A phenylalanine, flanked by a valine and a tyrosine, stands in a strand of the site studied here on a Slam-dependent surface lipoprotein from Neisseria. The site is built mostly of strands and loops, and the design is a 68-residue minibinder.

Target sequence: MRSTPSRAAALKCTTASGSAKNTLKAPNRGVFYSGDKRATSMPVSGVANYAVKGINNYTGNNSMVGTLRADFGQRVLAGSMRNNAVNMDVHARIKPSSASFEGYARANGHFGKTEGHFFGHNASALAGVAKFKTDRNLDTAYGGVKR

Starting binder: MLIIAGEFTPDGILIPEVEADSPEELERARRLLEAFARRHSGQPLSPFDLRELEFRVFPDADFRELPD

The predicted pose of the binder on its target:
């Protein structure tokens, strides 16, 4: 069976009480990721690059785009993603025993934390979030697949 | 395998990036997300609503990050 790359699905609330008031409701905005962890296996060495997209105050056409590079021997995941409004860097430690990562993020001069998980055979995909206590409007969800 | 990354607001859930192993998984996920968004149109979302969505989409997934 030949598969094509998955397409993003954007869902919009058509009559939300605060589309023009989203800035007033910004503290109630949250980010998340999810996926099936059951089949994850992790490389013990080598390098992989992940093509990632990020979601921050998404409007239907402003996905952040970037690359994260995993070095499984050194247990480092690092890279960046951006759109016109947000430029974010990620630097995290890979935890092979739980197929997870955690570390730091920086966006638009603000320092934050990131965490996430690898998925699939040989860590074929990843997803995570970055959260910024000094500007919660920068909170970002991201995900991607190995190239 | 199905992976989603997204954000939620009082206006609804936006899940612009979905990776799936098959068209059937992708279509199932899209249908559930669209029904969820329609049901909550014009209503604030609660943590229970987001947890229900994740449970419906990923019945066996780890939901560790939902309490807040």
């Amino acid at each position: 069976m030949r598969s094509t790359p998955s397409r993003a699905a954007a869902l919009k609330c058509t009559t939300a009480s605060g589309s023009a008031k989203n800035t007033l409701k910004a503290p109630n905005r949250g980010v998340f990721y999810s996926g099936d962890k059951r089949a994850t296996s992790m490389p013990v060495s080598g390098v992989a690059n992940y093509a990632v997209k990020g979601i921050n105050n998404y409007t239907g056409n402003n996905s952040m785009v970037g690359t994260l590079r995993a070095d499984f021997g050194q247990r480092v995941l690092a890279g960046s993603m951006r759109n016109n409004a947000v430029n974010m860097d990620v630097h995290a430690r890979i935890k092979p025993s739980s197929a997870s990562f955690e570390g730091y993020a920086r966006a638009n001069g603000h320092f934050g934390k990131t965490e996430g998980h690898f998925f699939g055979h040989n860590a074929s995909a990843l997803a995570g979030v970055a959260k910024f206590k000094t500007d919660r409007n920068l909170d970002t969800a991201y995900g991607g697949v190995k190239r | 395998m199905l992976i989603i990354a997204g954000e939620f607001t009082p206006d609804g859930i936006l899940i612009p990036e979905v990776e799936a192993d098959s068209p059937e998984e992708l279509e199932r996920a899209r249908r559930l997300l669209e029904a969820f968004a329609r049901r909550h149109s014009g209503q604030p979302l609660s943590p229970f609503d987001l947890r229900e969505l994740e449970f419906r989409v990923f019945p066996d997934a780890d939901f560790r990050e939902l309490p807040d």

All structures and outcomes here come from computation, and none from experiment. Every substitution is in the binder, and each mutant is compared with the reference, the best design so far. The first reference is the starting binder, which has no reliably modelled position on the target.

Q: What happens on changing glycine 6 to phenylalanine in the first strand and phenylalanine 58 to leucine in a loop?

A: The ranking is essentially unchanged. Neither design docks convincingly, so there are no contacts to compare, and the reference stays.

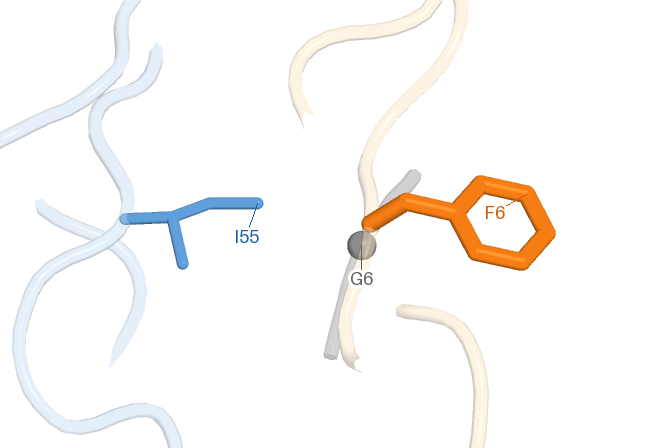
Glycine 6 to phenylalanine near target Ile55, with the old binder laid onto the new pose (old side chain gray, new orange, target residues blue). Here and below, any dashes link polar atoms that lie close in one sampled model; the description keeps to bonds found in a majority of the models.

Q: What about leucine 33 to threonine in the first helix, with leucine 50 to valine in the second?

A: This mutant ranks about level with the reference and is not kept. Thr33 rests against target Cys13, while Val50 finds no consistent partner.

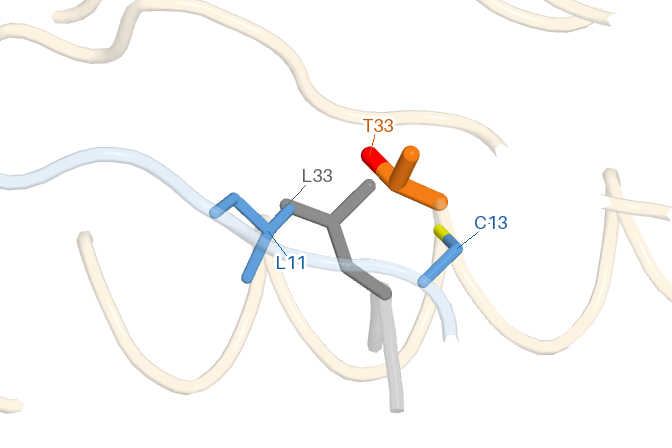
Leucine 33 to threonine, with target Leu11 and Cys13.

Q: How does the binder respond to methionine 1 to alanine, at its N terminus?

A: Predicted affinity rises, and this becomes the reference. The binder now has a credible placement, with Ala1 against the ring of target Phe119. That small nonpolar contact may help, but hardly explains the whole change.

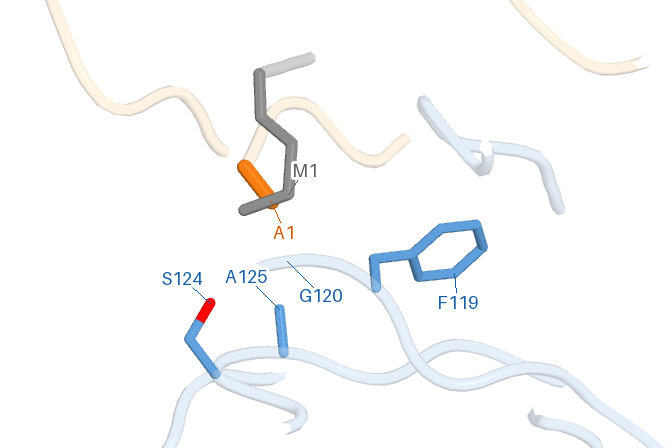
Methionine 1 to alanine, with target Phe119, Gly120, Ser124 and Ala125.

Q: What does arginine 64 to histidine do in the fourth strand?

A: It ranks lower, and the docking becomes uncertain. Arg64 has no regular contact with the target in this reference, so the contacts leave the loss unexplained.

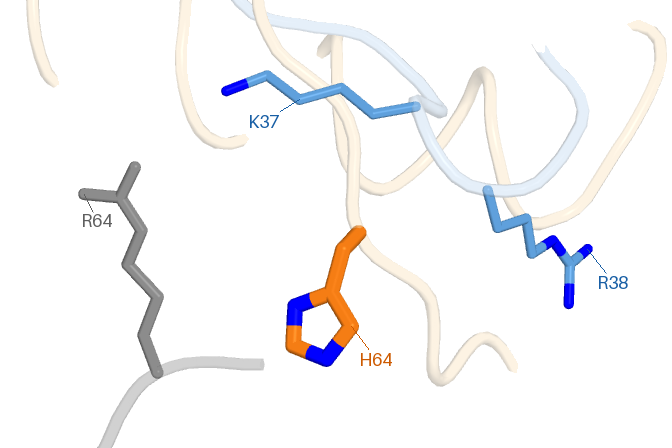
Arginine 64 to histidine, laid onto the earlier pose near target Lys37 and Arg38.

Q: Suppose we change leucine 14 to phenylalanine and glutamate 17 to aspartate, in the second and third strands?

A: The pair is predicted to impair binding, and no dependable placement remains. In the reference, Leu14 only grazes target Phe32, while Glu17 lies against target Ile55 and forms a salt bridge with Lys53. The shorter aspartate may not reach that lysine, though either substitution could be responsible.

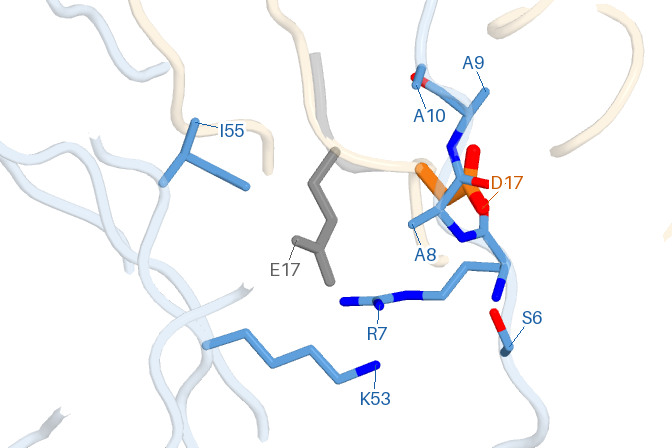
Glutamate 17 to aspartate, laid onto the earlier pose near target Lys53 and Ile55.

Q: And valine 18 to glutamine in the third strand, with serine 41 to proline in a loop?

A: The mutant ranks lower and cannot be placed with confidence. Neither original residue holds the target consistently, so any cause may lie in the binder's own fold.

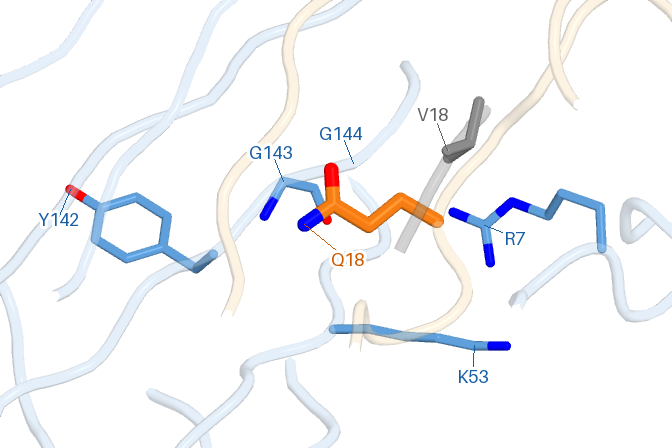
Valine 18 to glutamine, laid onto the earlier pose near target Arg7, Lys53 and Tyr142.

Q: What follows from glutamate 54 to methionine in the second helix, together with phenylalanine 58 to methionine?

A: Together they are predicted to stabilize the complex, and both are carried forward. Glu54 only brushed target Ser34 and Lys37, and Phe58 had no lasting contact. Now both methionines lie against target Ser34, with Met58 also covering Gly35. Flexible, uncharged chains plausibly suit this stretch of small residues.

The binder also shifts: its Phe8, Thr9 and Leu26 meet target Phe32, Arg29 and Ala8 respectively, while Ala1 leaves target Phe119.

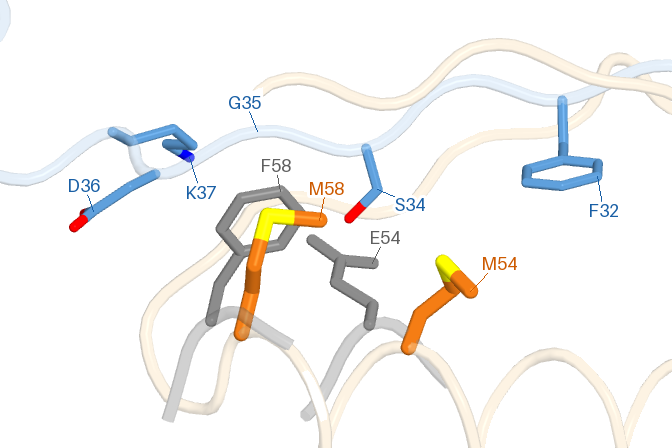
Glutamate 54 to methionine and phenylalanine 58 to methionine, with target Phe32, Ser34 and Gly35.

Q: How do two loop substitutions fare, proline 10 to asparagine and proline 16 to valine?

A: Predicted affinity falls. Pro10 sat against target Asn28, and Pro16 against Ile55 and Tyr58. In a different binding arrangement, Asn10 loses touch, and Val16 instead contacts target Phe32 and hydrogen-bonds to its backbone. The rigid prolines may help hold the original arrangement.

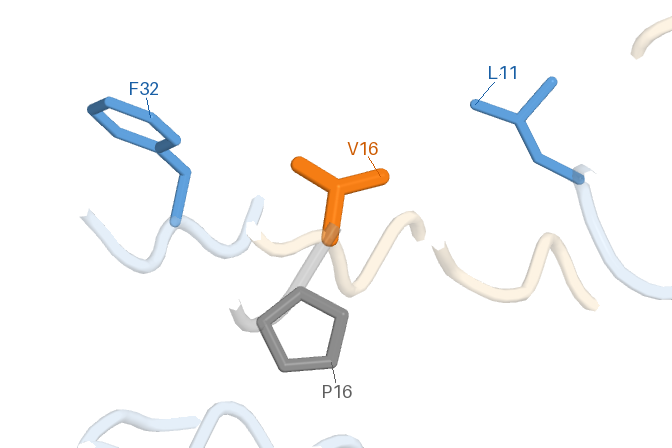
Proline 16 to valine near target Leu11 and Phe32, with the old binder laid onto the new pose.

Q: What comes of isoleucine 3 to valine in the first strand, plus arginine 64 to proline?

A: This design ranks lower. Ile3 spans target Phe119 and Ala125, but the smaller valine reaches only Phe119. Pro64 keeps arginine's contact with target Tyr33, although proline lacks the backbone NH used in strand pairing. The salt bridge from binder Glu19 to target Arg7 also disappears.

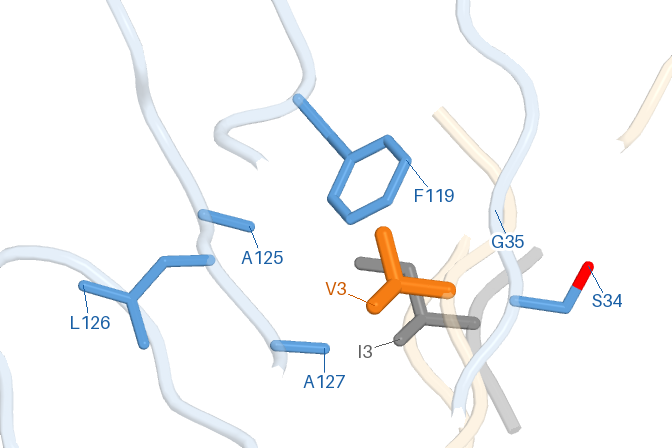
Isoleucine 3 to valine, with target Phe119 and Ala125.

Q: What if we change glutamate 19 to aspartate in the third strand and aspartate 62 to valine in the fourth?

A: The mutant ranks far higher and becomes the reference. Val62 keeps the backbone hydrogen bonds to target Ser34 and Gly35 and the contact with Lys37, and adds Tyr33, His117 and Phe119. A nonpolar, strand-favoring side chain should suit these rings better than a carboxylate.

Asp19 still touches target Val145 but gives up the salt bridge to Arg7. Elsewhere, binder Ala1 regains target Phe119, and binder Asp60 loses its salt bridge to target Arg38. Valine is the likelier source of the gain, but it is not tested alone.

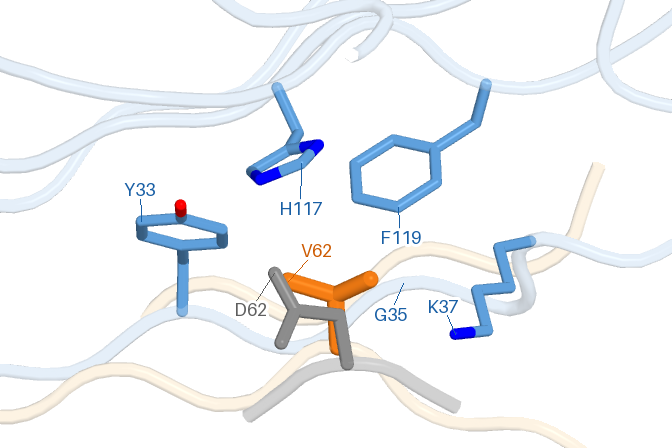
Aspartate 62 to valine, with target Tyr33, Lys37, His117 and Phe119.

Q: How does glutamate 17 to aspartate behave alongside alanine 37 to arginine, in the first helix?

A: Predicted affinity falls sharply. Asp17 only skims target Lys53, and glutamate's salt bridge is gone. Ala37 fitted against target Cys13, whereas the long, charged arginine lies against Thr15. Both the shortened acid and the added bulk could contribute.

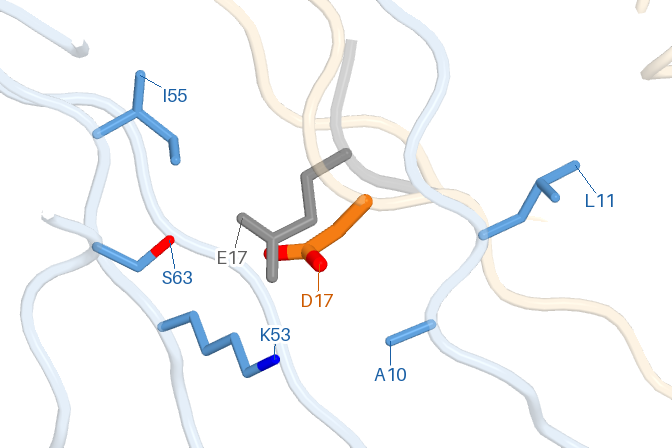
Glutamate 17 to aspartate, with target Lys53, Ile55 and Ser63.

Q: What does glycine 6 to phenylalanine do by itself in this reference?

A: It is predicted to destabilize the complex greatly, leaving no trustworthy docking. Gly6 pairs backbone to backbone with target Phe32, where there is probably no room for a ring. The same substitution may have seemed harmless earlier because there was no settled interface to spoil.

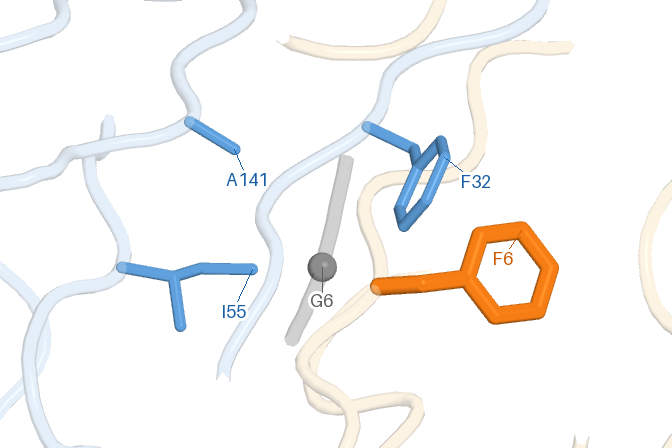
Glycine 6 to phenylalanine, with target Phe32, Ile55 and Ala141.

Q: What is the effect of aspartate 21 to tyrosine in a loop, with arginine 64 to methionine?

A: The design ranks much lower, and its position becomes unclear. Asp21 has no steady partner on the target. Arg64, however, now pairs with the backbone of target Tyr33, lies against that residue and forms a salt bridge with Glu115. Methionine cannot supply the charge, which may account for part of the drop.

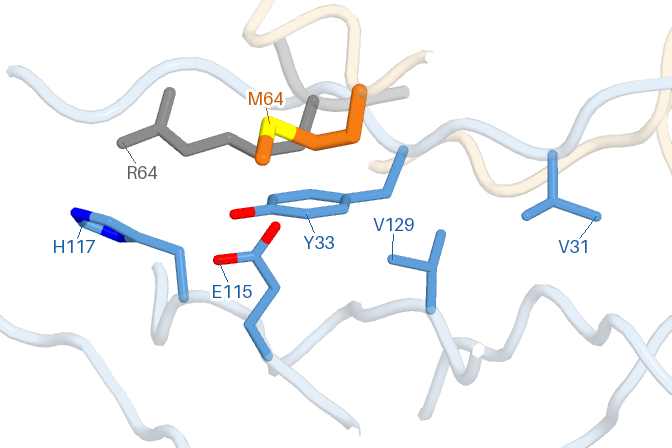
Arginine 64 to methionine, with target Tyr33, Glu115 and His117.

Q: What happens on restoring two original residues, alanine 1 to methionine and aspartate 19 to glutamate?

A: The pair is predicted to improve binding and is kept. Met1 extends beyond target Phe119 to Gly120 and Ala125, and Glu19 recovers the salt bridge to Arg7, although binder Glu17 loses its own to target Lys53. Longer reach seems useful, but the two effects cannot be separated. Since alanine won earlier, the preference at position 1 may depend on the rest of the binder.

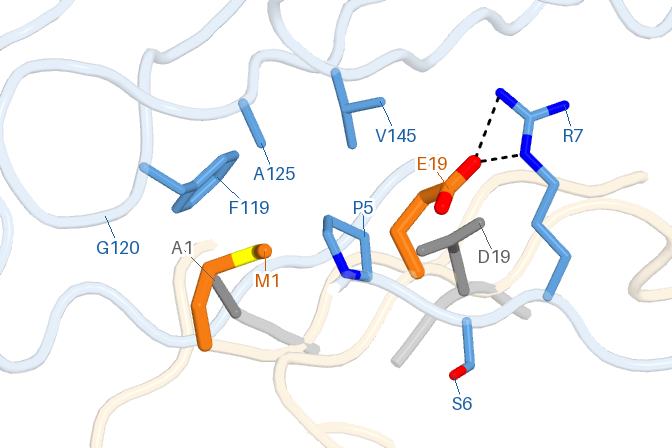
Alanine 1 to methionine and aspartate 19 to glutamate, with target Arg7, Phe119, Ala125 and Val145.

Q: What about glycine 12 to serine in the second strand, with proline 16 to asparagine?

A: The ranking drops steeply. Ser12, like glycine, only glances off target Cys13 and Thr14, and now Thr15 too. Asn16 stays against target Ile55 and Tyr58 and adds hydrogen bonds to Tyr58, Ser63 and the Gly54 backbone. Yet binder Ile13 and Ile15 lose their nonpolar contacts with target Cys13 and Phe32, which may outweigh the new bonds.

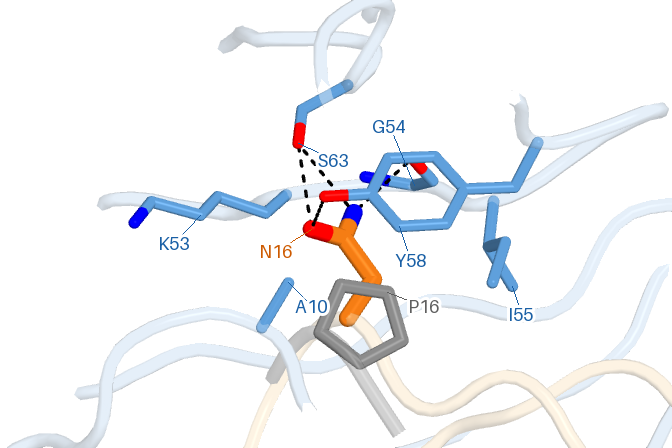
Proline 16 to asparagine, with target Gly54, Ile55, Tyr58 and Ser63.

Q: And glutamate 17 to asparagine, with proline 59 to alanine in a loop?

A: These are predicted to impair binding severely. Asn17 trades target Lys53 for Ile55 and a hydrogen bond to the Gly143 backbone, and Ala59 lacks proline's contact with target Arg38. Binder Met1 and Ile3 also leave target Ala125. Losing the charge near the lysine or the stiffness of the loop could each matter.

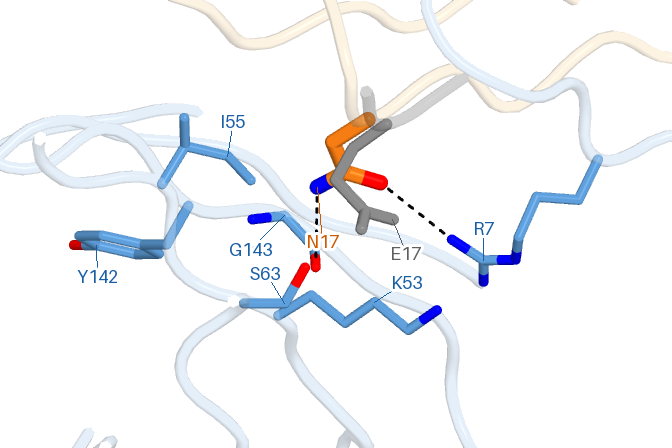
Glutamate 17 to asparagine, with target Lys53, Ile55 and Gly143.

Q: What does proline 16 to asparagine do alone?

A: It ranks far lower. Asn16 leaves target Ile55 and Tyr58 and only grazes Ala9, Ala10 and Leu11. Binder Ile13 and Phe36 come off target Cys13, and Ile15 off Phe32. Proline therefore seems to provide both a nonpolar contact and a backbone shape that positions the neighboring strand.

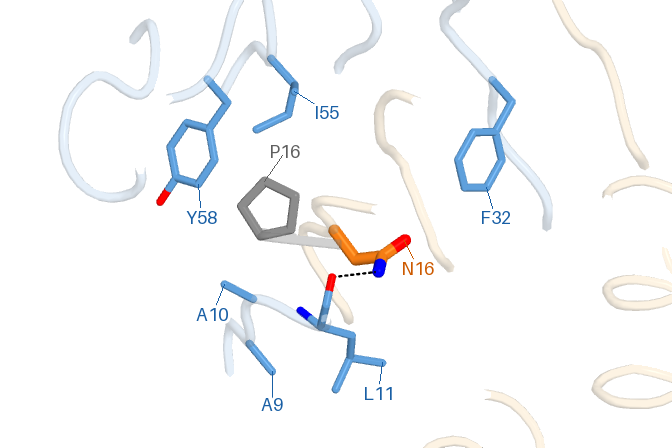
Proline 16 to asparagine, with target Ala9, Ala10, Leu11, Ile55 and Tyr58.

Q: What if proline 16 to asparagine is combined with glutamate 65 to valine, in the fourth strand?

A: Predicted affinity falls, though less than with asparagine alone. Asn16 touches target Ile55 and hydrogen-bonds to Tyr58 and Ser63, but binder Ile13 again loses target Cys13. Val65 settles against target Phe32, which glutamate only brushed, and this nonpolar contact may offset some of the loss.

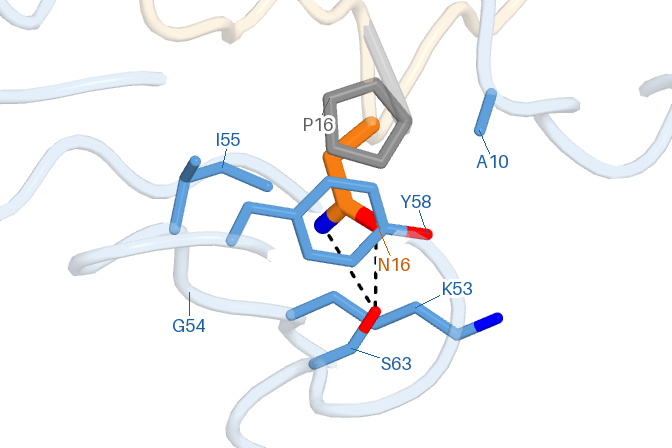
Proline 16 to asparagine, with target Ile55, Tyr58 and Ser63.

Q: How does the binder take aspartate 11 to leucine in a loop, with leucine 50 to phenylalanine?

A: The mutant ranks much lower. Asp11 made a backbone hydrogen bond with target Thr15, which Leu11 only skims. Phe50 touches target Phe32 as leucine did, but binder Ile13 and Phe8 lose target Cys13 and Val31, even as the Glu17 salt bridge to target Lys53 returns. An altered turn or crowding by the larger ring could be the cause.

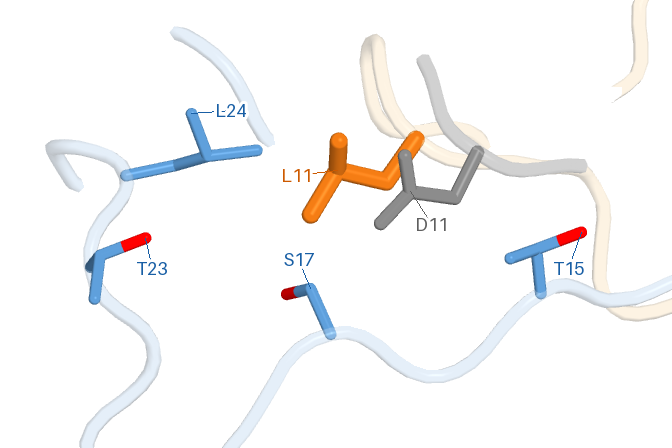
Aspartate 11 to leucine, with target Thr15 and Ser17.

The best design is the mutant that restores Met1 and Glu19. It ranks far above the start and has a confidently modelled interface, yet differs only by glutamate 54 to methionine, phenylalanine 58 to methionine and aspartate 62 to valine.

Final binder: MLIIAGEFTPDGILIPEVEADSPEELERARRLLEAFARRHSGQPLSPFDLRELMFRVMPDAVFRELPD

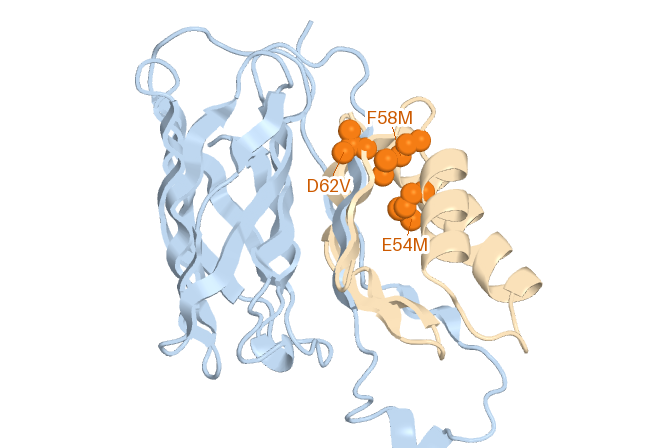
The final complex, with the target pale blue, the binder pale orange and side chains that differ from the start as orange spheres.

The predictions favor a binder that pairs strands with this target. The binder's first and fourth strands hydrogen-bond along the target's Gly30 to Lys37 segment, and its second strand runs along target Leu11 and Cys13. Nonpolar side chains at binder positions 4, 8, 15, 50, 54 and 63 surround target Phe32. Also favored, though introduced in pairs, are methionines at 54 and 58 over target Ser34, valine at 62 among target Tyr33, His117 and Phe119, and methionine at 1 beside Phe119 and Ala125.

Long charged side chains appear to suit the target's charges: binder Glu17 near Lys53, Glu19 at Arg7 and Arg64 at Glu115. The clearest things to avoid are a bulky ring in place of binder Gly6 and the loss of Pro16 beside target Ile55 and Tyr58. Shortening Glu17 or replacing Arg64 also ranks lower whenever tried, and new hydrogen bonds are not predicted to make up for lost nonpolar contacts.